Shaping a two-helix binder against TlpA

The target was TlpA from Roseobacteraceae, a thioredoxin-like protein of cytochrome c biogenesis. Its site consisted largely of loops with neighbouring helices, and offered a tryptophan, a nonpolar patch and several arginines.

Target sequence, possibly one domain of the protein: MLEKLRLALYGLALTLATPALALDPALLIGEMETLEPVESYTPAITGYLREDGSTGDLSDYAGKVVVLNFWATWCGPCKAEMPSLQALQDELGPEGLDVVTVAFGRHNPAAMRDFWDDAGITSLPLYLDPQTELARGLEVRGLPHSFVIGRDGRILAQLIGDADWSAPETLAVIRAYLEDEAPE

Starting binder, 68 residues: DKEIRELIEILDEFSDKFDKKMDKRLEELDKKFPKNSKEYKKYRKLANEYMYFQNFMYELLDILRKLA

In silico complex, binder last:
Amino acid sequence: MLEKLRLALYGLALTLATPALALDPALLIGEMETLEPVESYTPAITGYLREDGSTGDLSDYAGKVVVLNFWATWCGPCKAEMPSLQALQDELGPEGLDVVTVAFGRHNPAAMRDFWDDAGITSLPLYLDPQTELARGLEVRGLPHSFVIGRDGRILAQLIGDADWSAPETLAVIRAYLEDEAPE
Amino acid sequence: DKEIRELIEILDEFSDKFDKKMDKRLEELDKKFPKNSKEYKKYRKLANEYMYFQNFMYELLDILRKLA
Repeated sequence: MLEKLRLALYGLALTLATPALALDPALLIGEMETLEPVESYTPAITGYLREDGSTGDLSDYAGKVVVLNFWATWCGPCKAEMPSLQALQDELGPEGLDVVTVAFGRHNPAAMRDFWDDAGITSLPLYLDPQTELARGLEVRGLPHSFVIGRDGRILAQLIGDADWSAPETLAVIRAYLEDEAPE
Repeated sequence: DKEIRELIEILDEFSDKFDKKMDKRLEELDKKFPKNSKEYKKYRKLANEYMYFQNFMYELLDILRKLA
């Protein structure tokens, strides 16, 4: 009897032990149920285009936790969630979060701007991946597709599909990443 | 290599024309059906296959550009 109790306690302790980069799985509820924490890695491709054709790089966000979102003008679920991504930025931006959007594939600049204006998006950048190099490097397989990136530029998690990024459980998850990635 | 550069121009022009038509059609289909319908699910599958086709075309263009 005592040996079975000791084995149960060791098993419970092992299930409570988390790696330094692992998110507490109890936070993955509601809108965050489909968030997939990953073994962290540095992406090989980090470049994107700005609307003016100049190049940018995800390394410019070093020191921030980043929510990276891929979308397209034809993707209804992508457009439906975009206001919640702005709300996430507005709430957690002061805490060290940046939400970064990247349009997948070739898009009509006027159509992208029309959606941005119609949706009232004012606090998110509109970046471009017209030859899909960034999306291919991150293995984007459907839209919307989002990533959580740590302050050192490593991919920590992904979410395939839409979510309410302003939901209380979303804020709790992102705050947990902000706390775990706090600068020294 | 002139022949490889010509293939690049052909494929890039085709991809641009095809993408414009597909983007317009997918936008129409996204609005046409209720989001919980079988028709909407078919549209989403078409959209995913279009993404794979785009990725394939750009990977092919990348290879050709390295050879040019």

All structures and binding outcomes here were computed, not measured. Each step altered the best design so far, called the reference, and was judged against it.

At the start, the binder's first helix laid D23, L26 and E27 against target W74, while D12 and D16 formed salt bridges with target R106. On its second helix, M51 lay among target W74, F104 and R141 to L143, and D62 paired with target R136.

In step 1, the predicted effect of L26Y/D62Y on binding was a reduction, and the pair was dropped. Binder L26 had rested against target W74, and D62 had paired with target R136. The variant could not be placed reliably, so either bulky tyrosine might have been responsible.

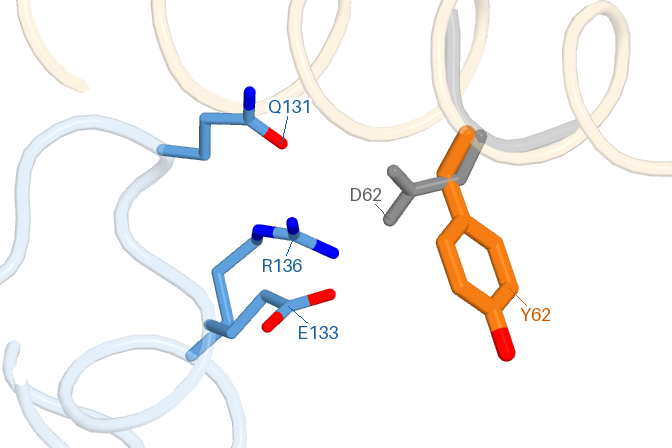
D62Y near target Q131, E133 and R136, overlaid on the earlier pose, with the old side chain gray, the new one orange and target residues blue. The close-ups each come from a single predicted structure, whose polar contacts are dashed; some don't hold up in repeat predictions, and the text doesn't count them.

With D16N in step 2, affinity was expected to stay put, and the reference stood. The first-helix asparagine still touched target R106 but gave up the salt bridge, suggesting that this charge was dispensable.

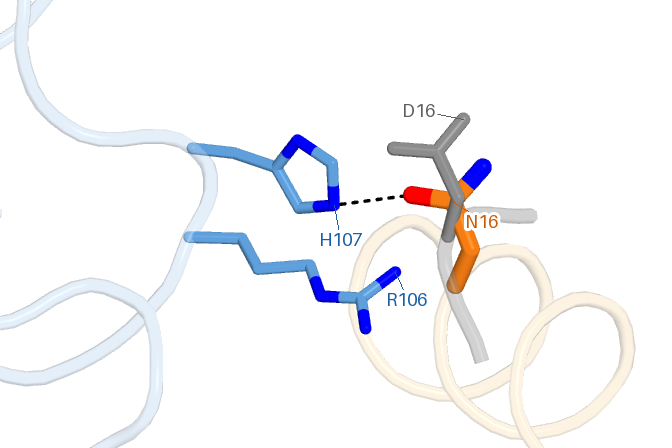
D16N beside target R106 and H107.

Introduced in step 3, K35R gave improved predicted affinity and became the reference. The lysine, in the binder's loop, had made no lasting contact. Arginine lay against target G76 and P77 and hydrogen-bonded to the G76 backbone, probably helped by its longer reach and broad guanidinium group.

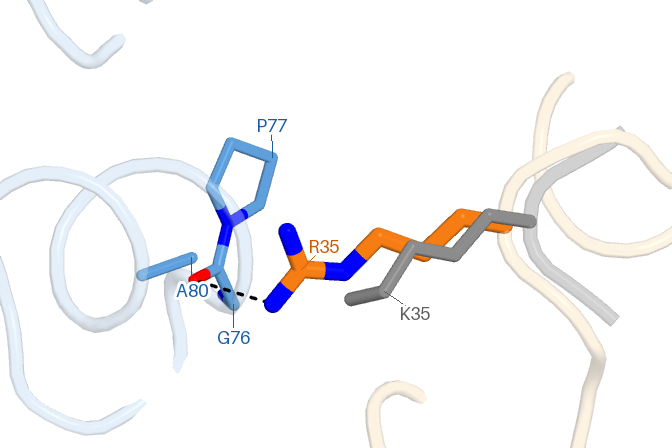
K35R with target G76, P77 and A80.

The computed effect of E27I/D30Q in step 4 was a large reduction, and it was discarded. Both first-helix acids had touched target W74, with E27 hydrogen-bonded to target T73 and D30 to the G76 backbone. No dependable pose emerged. Isoleucine cannot make a side-chain hydrogen bond, but the two changes could not be separated.

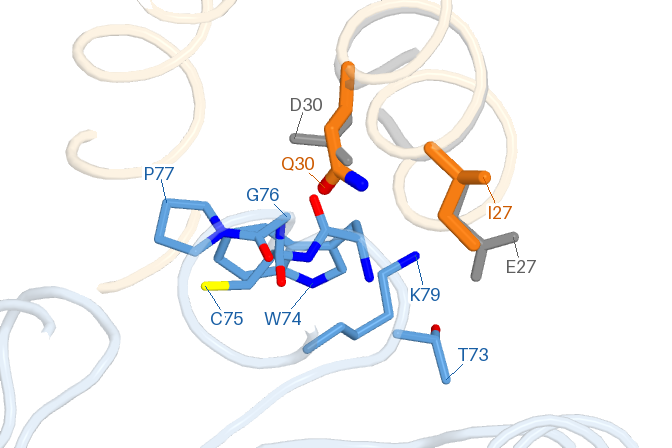
E27I/D30Q overlaid on the earlier pose, near target T73 to P77 and K79.

With D19N in step 5, affinity was predicted to decrease, so aspartate stayed. This first-helix residue had only grazed target R106, and the variant's placement was uncertain. So faint a contact explained little, although attraction between opposite charges may have mattered.

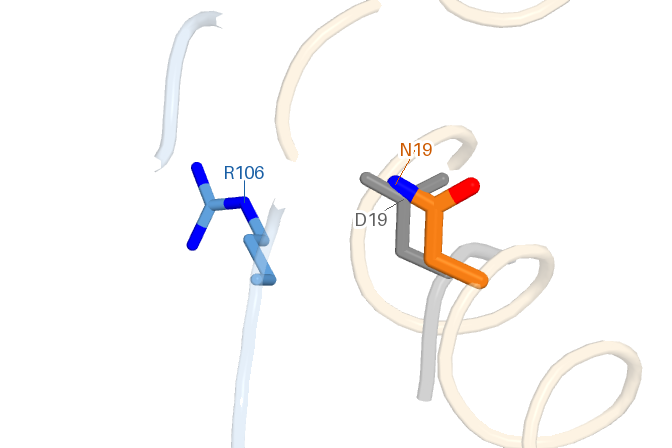
D19N near target R106.

In step 6, D12Q/R65Q compromised modelled affinity and was set aside. Binder D12 had made a salt bridge and a backbone hydrogen bond with target R106, while R65, on the second helix, had hydrogen-bonded to target Q131. Neither glutamine kept a contact. Binder R44 gained one with target P77, apparently too little to compensate.

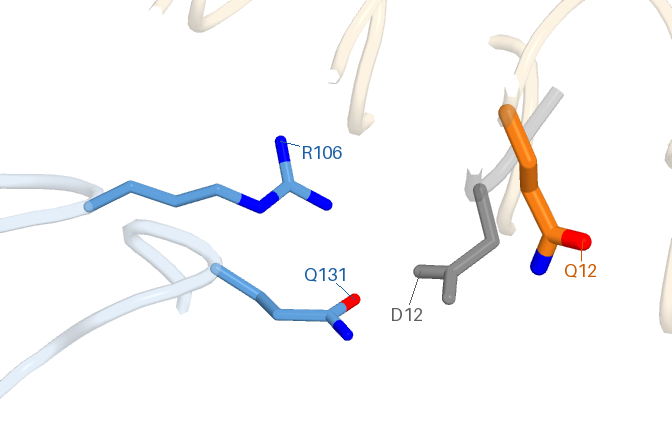
D12Q, with target R106 and Q131.

The predicted effect of M51K/Q54M in step 7 was a large reduction, leaving the reference in place. Binder M51 had filled the nonpolar patch around target F104 and L143, whereas Q54 had only brushed target F104 and G105. The variant found no convincing pose. Burying a lysine charge beside target R141 was a plausible cause, though Q54M may have contributed.

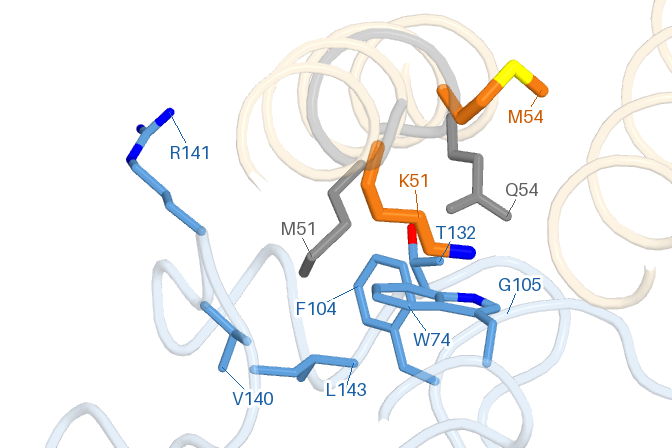
M51K/Q54M overlaid on the earlier pose, among target W74, F104, R141, L143 and their neighbours.

With N48Q/Y58F in step 8, affinity was predicted to increase greatly, and this became the reference. On the second helix, N48 had scarcely reached target R141 and G142, but the longer glutamine hydrogen-bonded to the R141 backbone. F58 lost the tyrosine's hydrogen bond to target R106 while still lying against R106, Q131 and T132. Binder S15 now hydrogen-bonded to R106 and D19 formed a salt bridge with it, although R35 lost its bond to target G76. Removing the hydroxyl may have freed R106 for these partners, but neither change was tested alone.

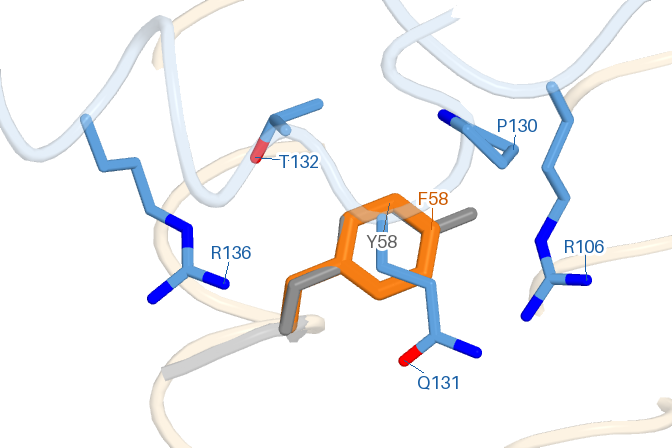
Y58F among target R106, P130, Q131, T132 and R136.

Introduced in step 9, E27Q/Y50I lowered computed affinity and was not kept. The binder settled into a different pose. Q27 met target P77 and hydrogen-bonded to target D162, abandoning T73 and W74, and I50 on the second helix lost the tyrosine's contact with W74. One or both original residues probably helped hold the binder around the tryptophan.

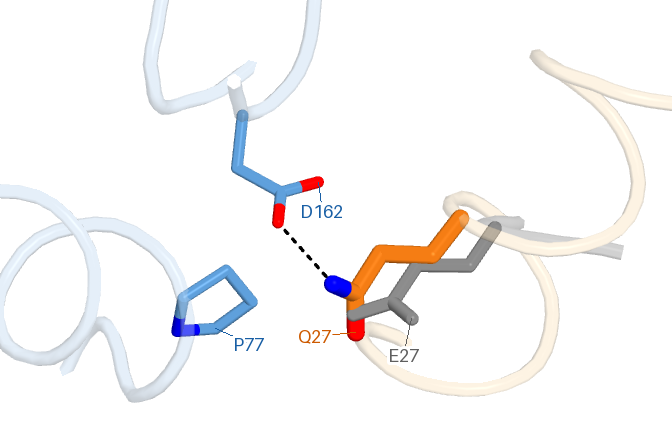
E27Q near target P77 and D162, with the old binder overlaid on the new pose.

The modelled effect of M51Y in step 10 was a large reduction, so methionine remained. No trustworthy pose was obtained. By inference, the nonpolar patch that methionine had occupied, around target F104 and L143, could not accommodate the polar hydroxyl at the tip of tyrosine.

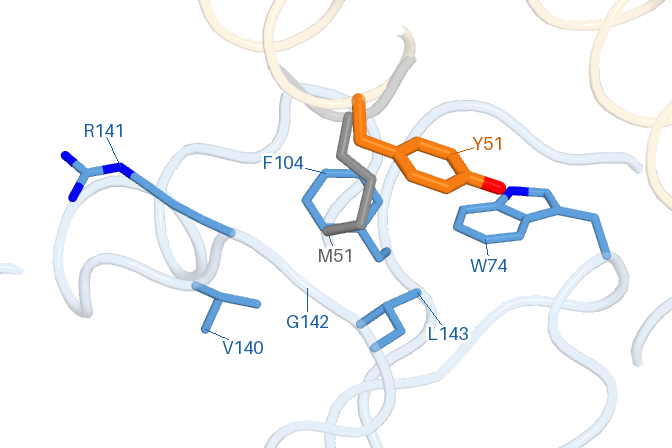
M51Y overlaid on the earlier pose, among target W74, F104 and V140 to L143.

With E59K/D62S in step 11, affinity was expected to stay about level, and the reference was retained. On the second helix, K59 touched target R136 as glutamate had, while S62 gave up the salt bridge to it. Binder D30 and Q48 also lost their hydrogen bonds to the target backbone. The contacts did not explain this tolerance, but the acids facing R136 seemed nonessential.

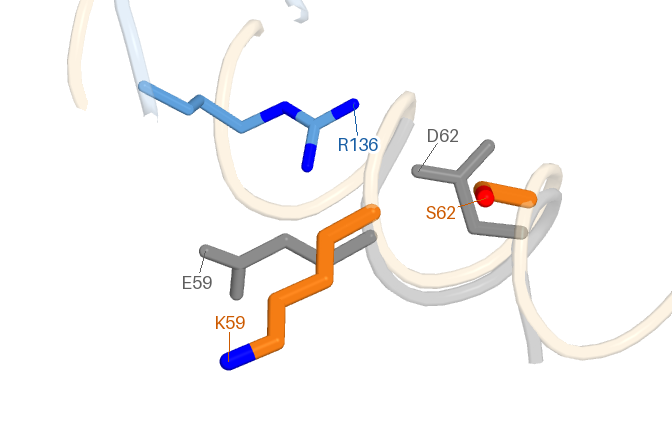
E59K/D62S beside target R136.

In step 12, D19E conserved predicted affinity and was not adopted. Glutamate kept both the contact and the salt bridge with target R106. Together with D19N, this suggested that charge mattered more than length here.

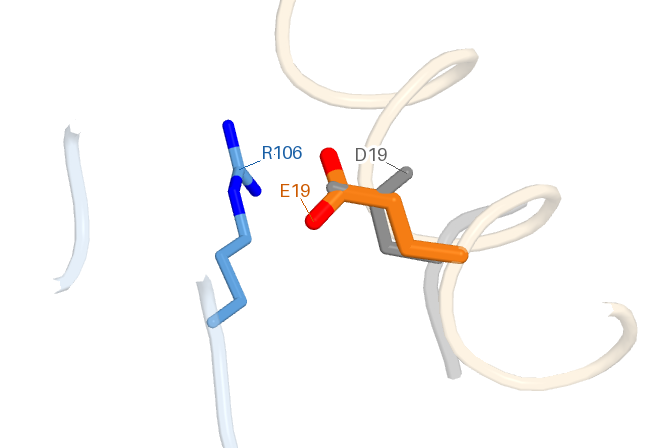
D19E beside target R106.

The computed effect of D16N/M51F in step 13 was an improvement, making it the reference. N16 again touched target R106 without a salt bridge. F51 kept methionine's contacts with target F104 and R141 to L143, and exchanged W74 for V140. Binder Y43 gained a hydrogen bond to the target G76 backbone, D30 lost its own, and Y52 lost contact with target R141. Since D16N alone had been neutral in an earlier reference, phenylalanine was the likelier contributor, offering a ring without tyrosine's hydroxyl.

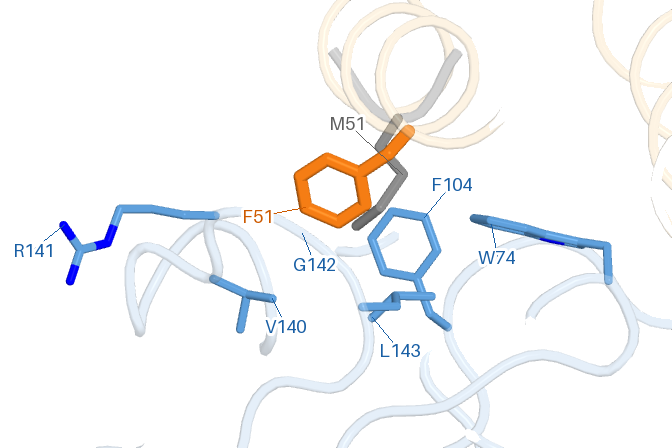
M51F among target W74, F104 and V140 to L143.

With D30N/Q54R in step 14, affinity was predicted to decrease sharply, and the pair was rejected. Binder D30 had by then formed a salt bridge with target K79, and Q54 had rested against target F104. The complex could not be modelled with assurance. Losing the acid, crowding an arginine near target R106, or both could have been the cause.

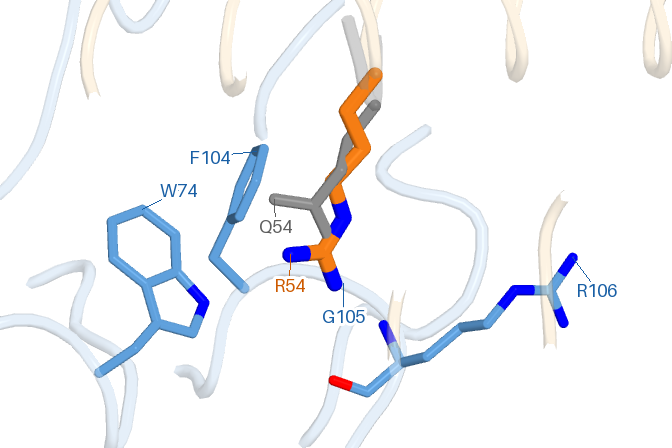
Q54R overlaid on the earlier pose, near target W74, F104, G105 and R106.

Introduced in step 15, N55L improved modelled affinity and was carried forward. This second-helix residue lost its hydrogen bond to target T132 but stayed against target F104 and R136, and binder Y52 gained a hydrogen bond to the target R141 backbone. Leucine probably suited the phenyl ring and the arginine's aliphatic stem better than an amide did.

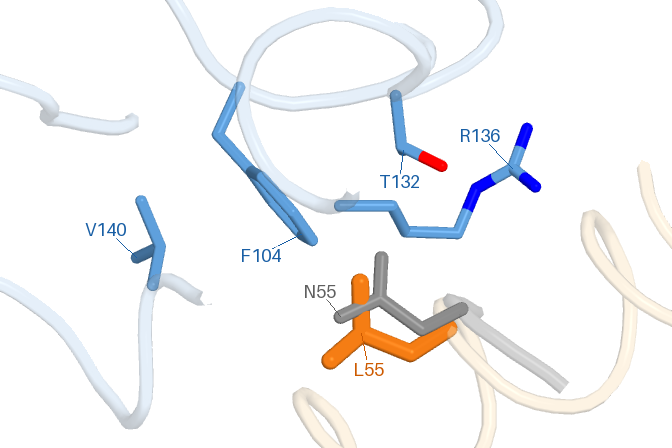
N55L among target F104, T132, R136 and V140.

The predicted effect of Y50F in step 16 was a reduction, so tyrosine stayed. Both rings lay against target W74, and the contacts did not reveal why the hydroxyl mattered.

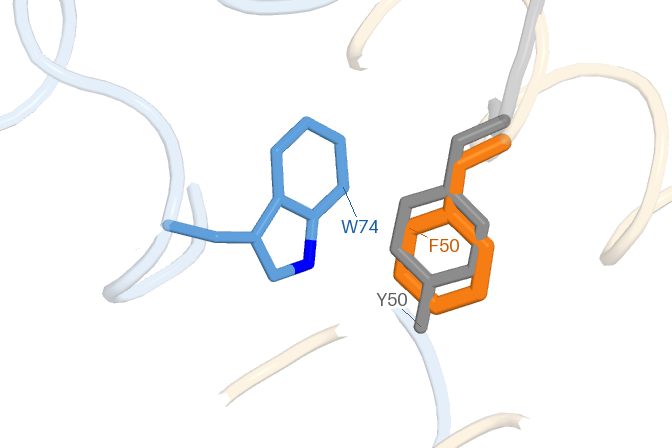
Y50F beside target W74.

The best design was therefore that of step 15, carrying D16N/K35R/N48Q/M51F/N55L/Y58F. It was predicted to bind far better than the start, with a confidently modelled interface in which binder R35 again bonded to the target G76 backbone.

Final sequence: DKEIRELIEILDEFSNKFDKKMDKRLEELDKKFPRNSKEYKKYRKLAQEYFYFQLFMFELLDILRKLA

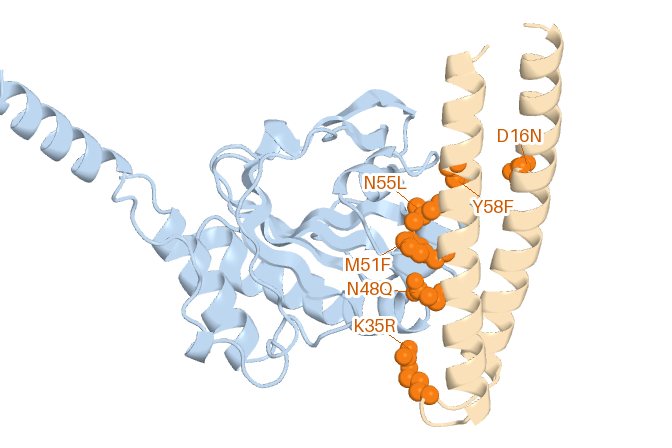
The final complex, with the target pale blue, the binder pale orange and side chains that differ from the start as orange spheres.

For this target, the predictions favored a nonpolar core on the binder's second helix, with F51 and L55 against the patch around target F104, and F58 against target R106, Q131 and T132. They favored keeping binder L26, E27 and Y50 around target W74, D30 near target K79, and acids at binder positions 12 and 19 facing target R106. Long polar side chains, R35 and Q48, reached the target backbone. Several of these preferences rested on paired changes and remained tentative. Charge appeared negotiable at binder positions 16, 59 and 62. The predictions argued against tyrosine, and probably lysine, at binder position 51, against neutralizing position 19 or replacing Y50, and against the pairs that replaced D30 or Q54.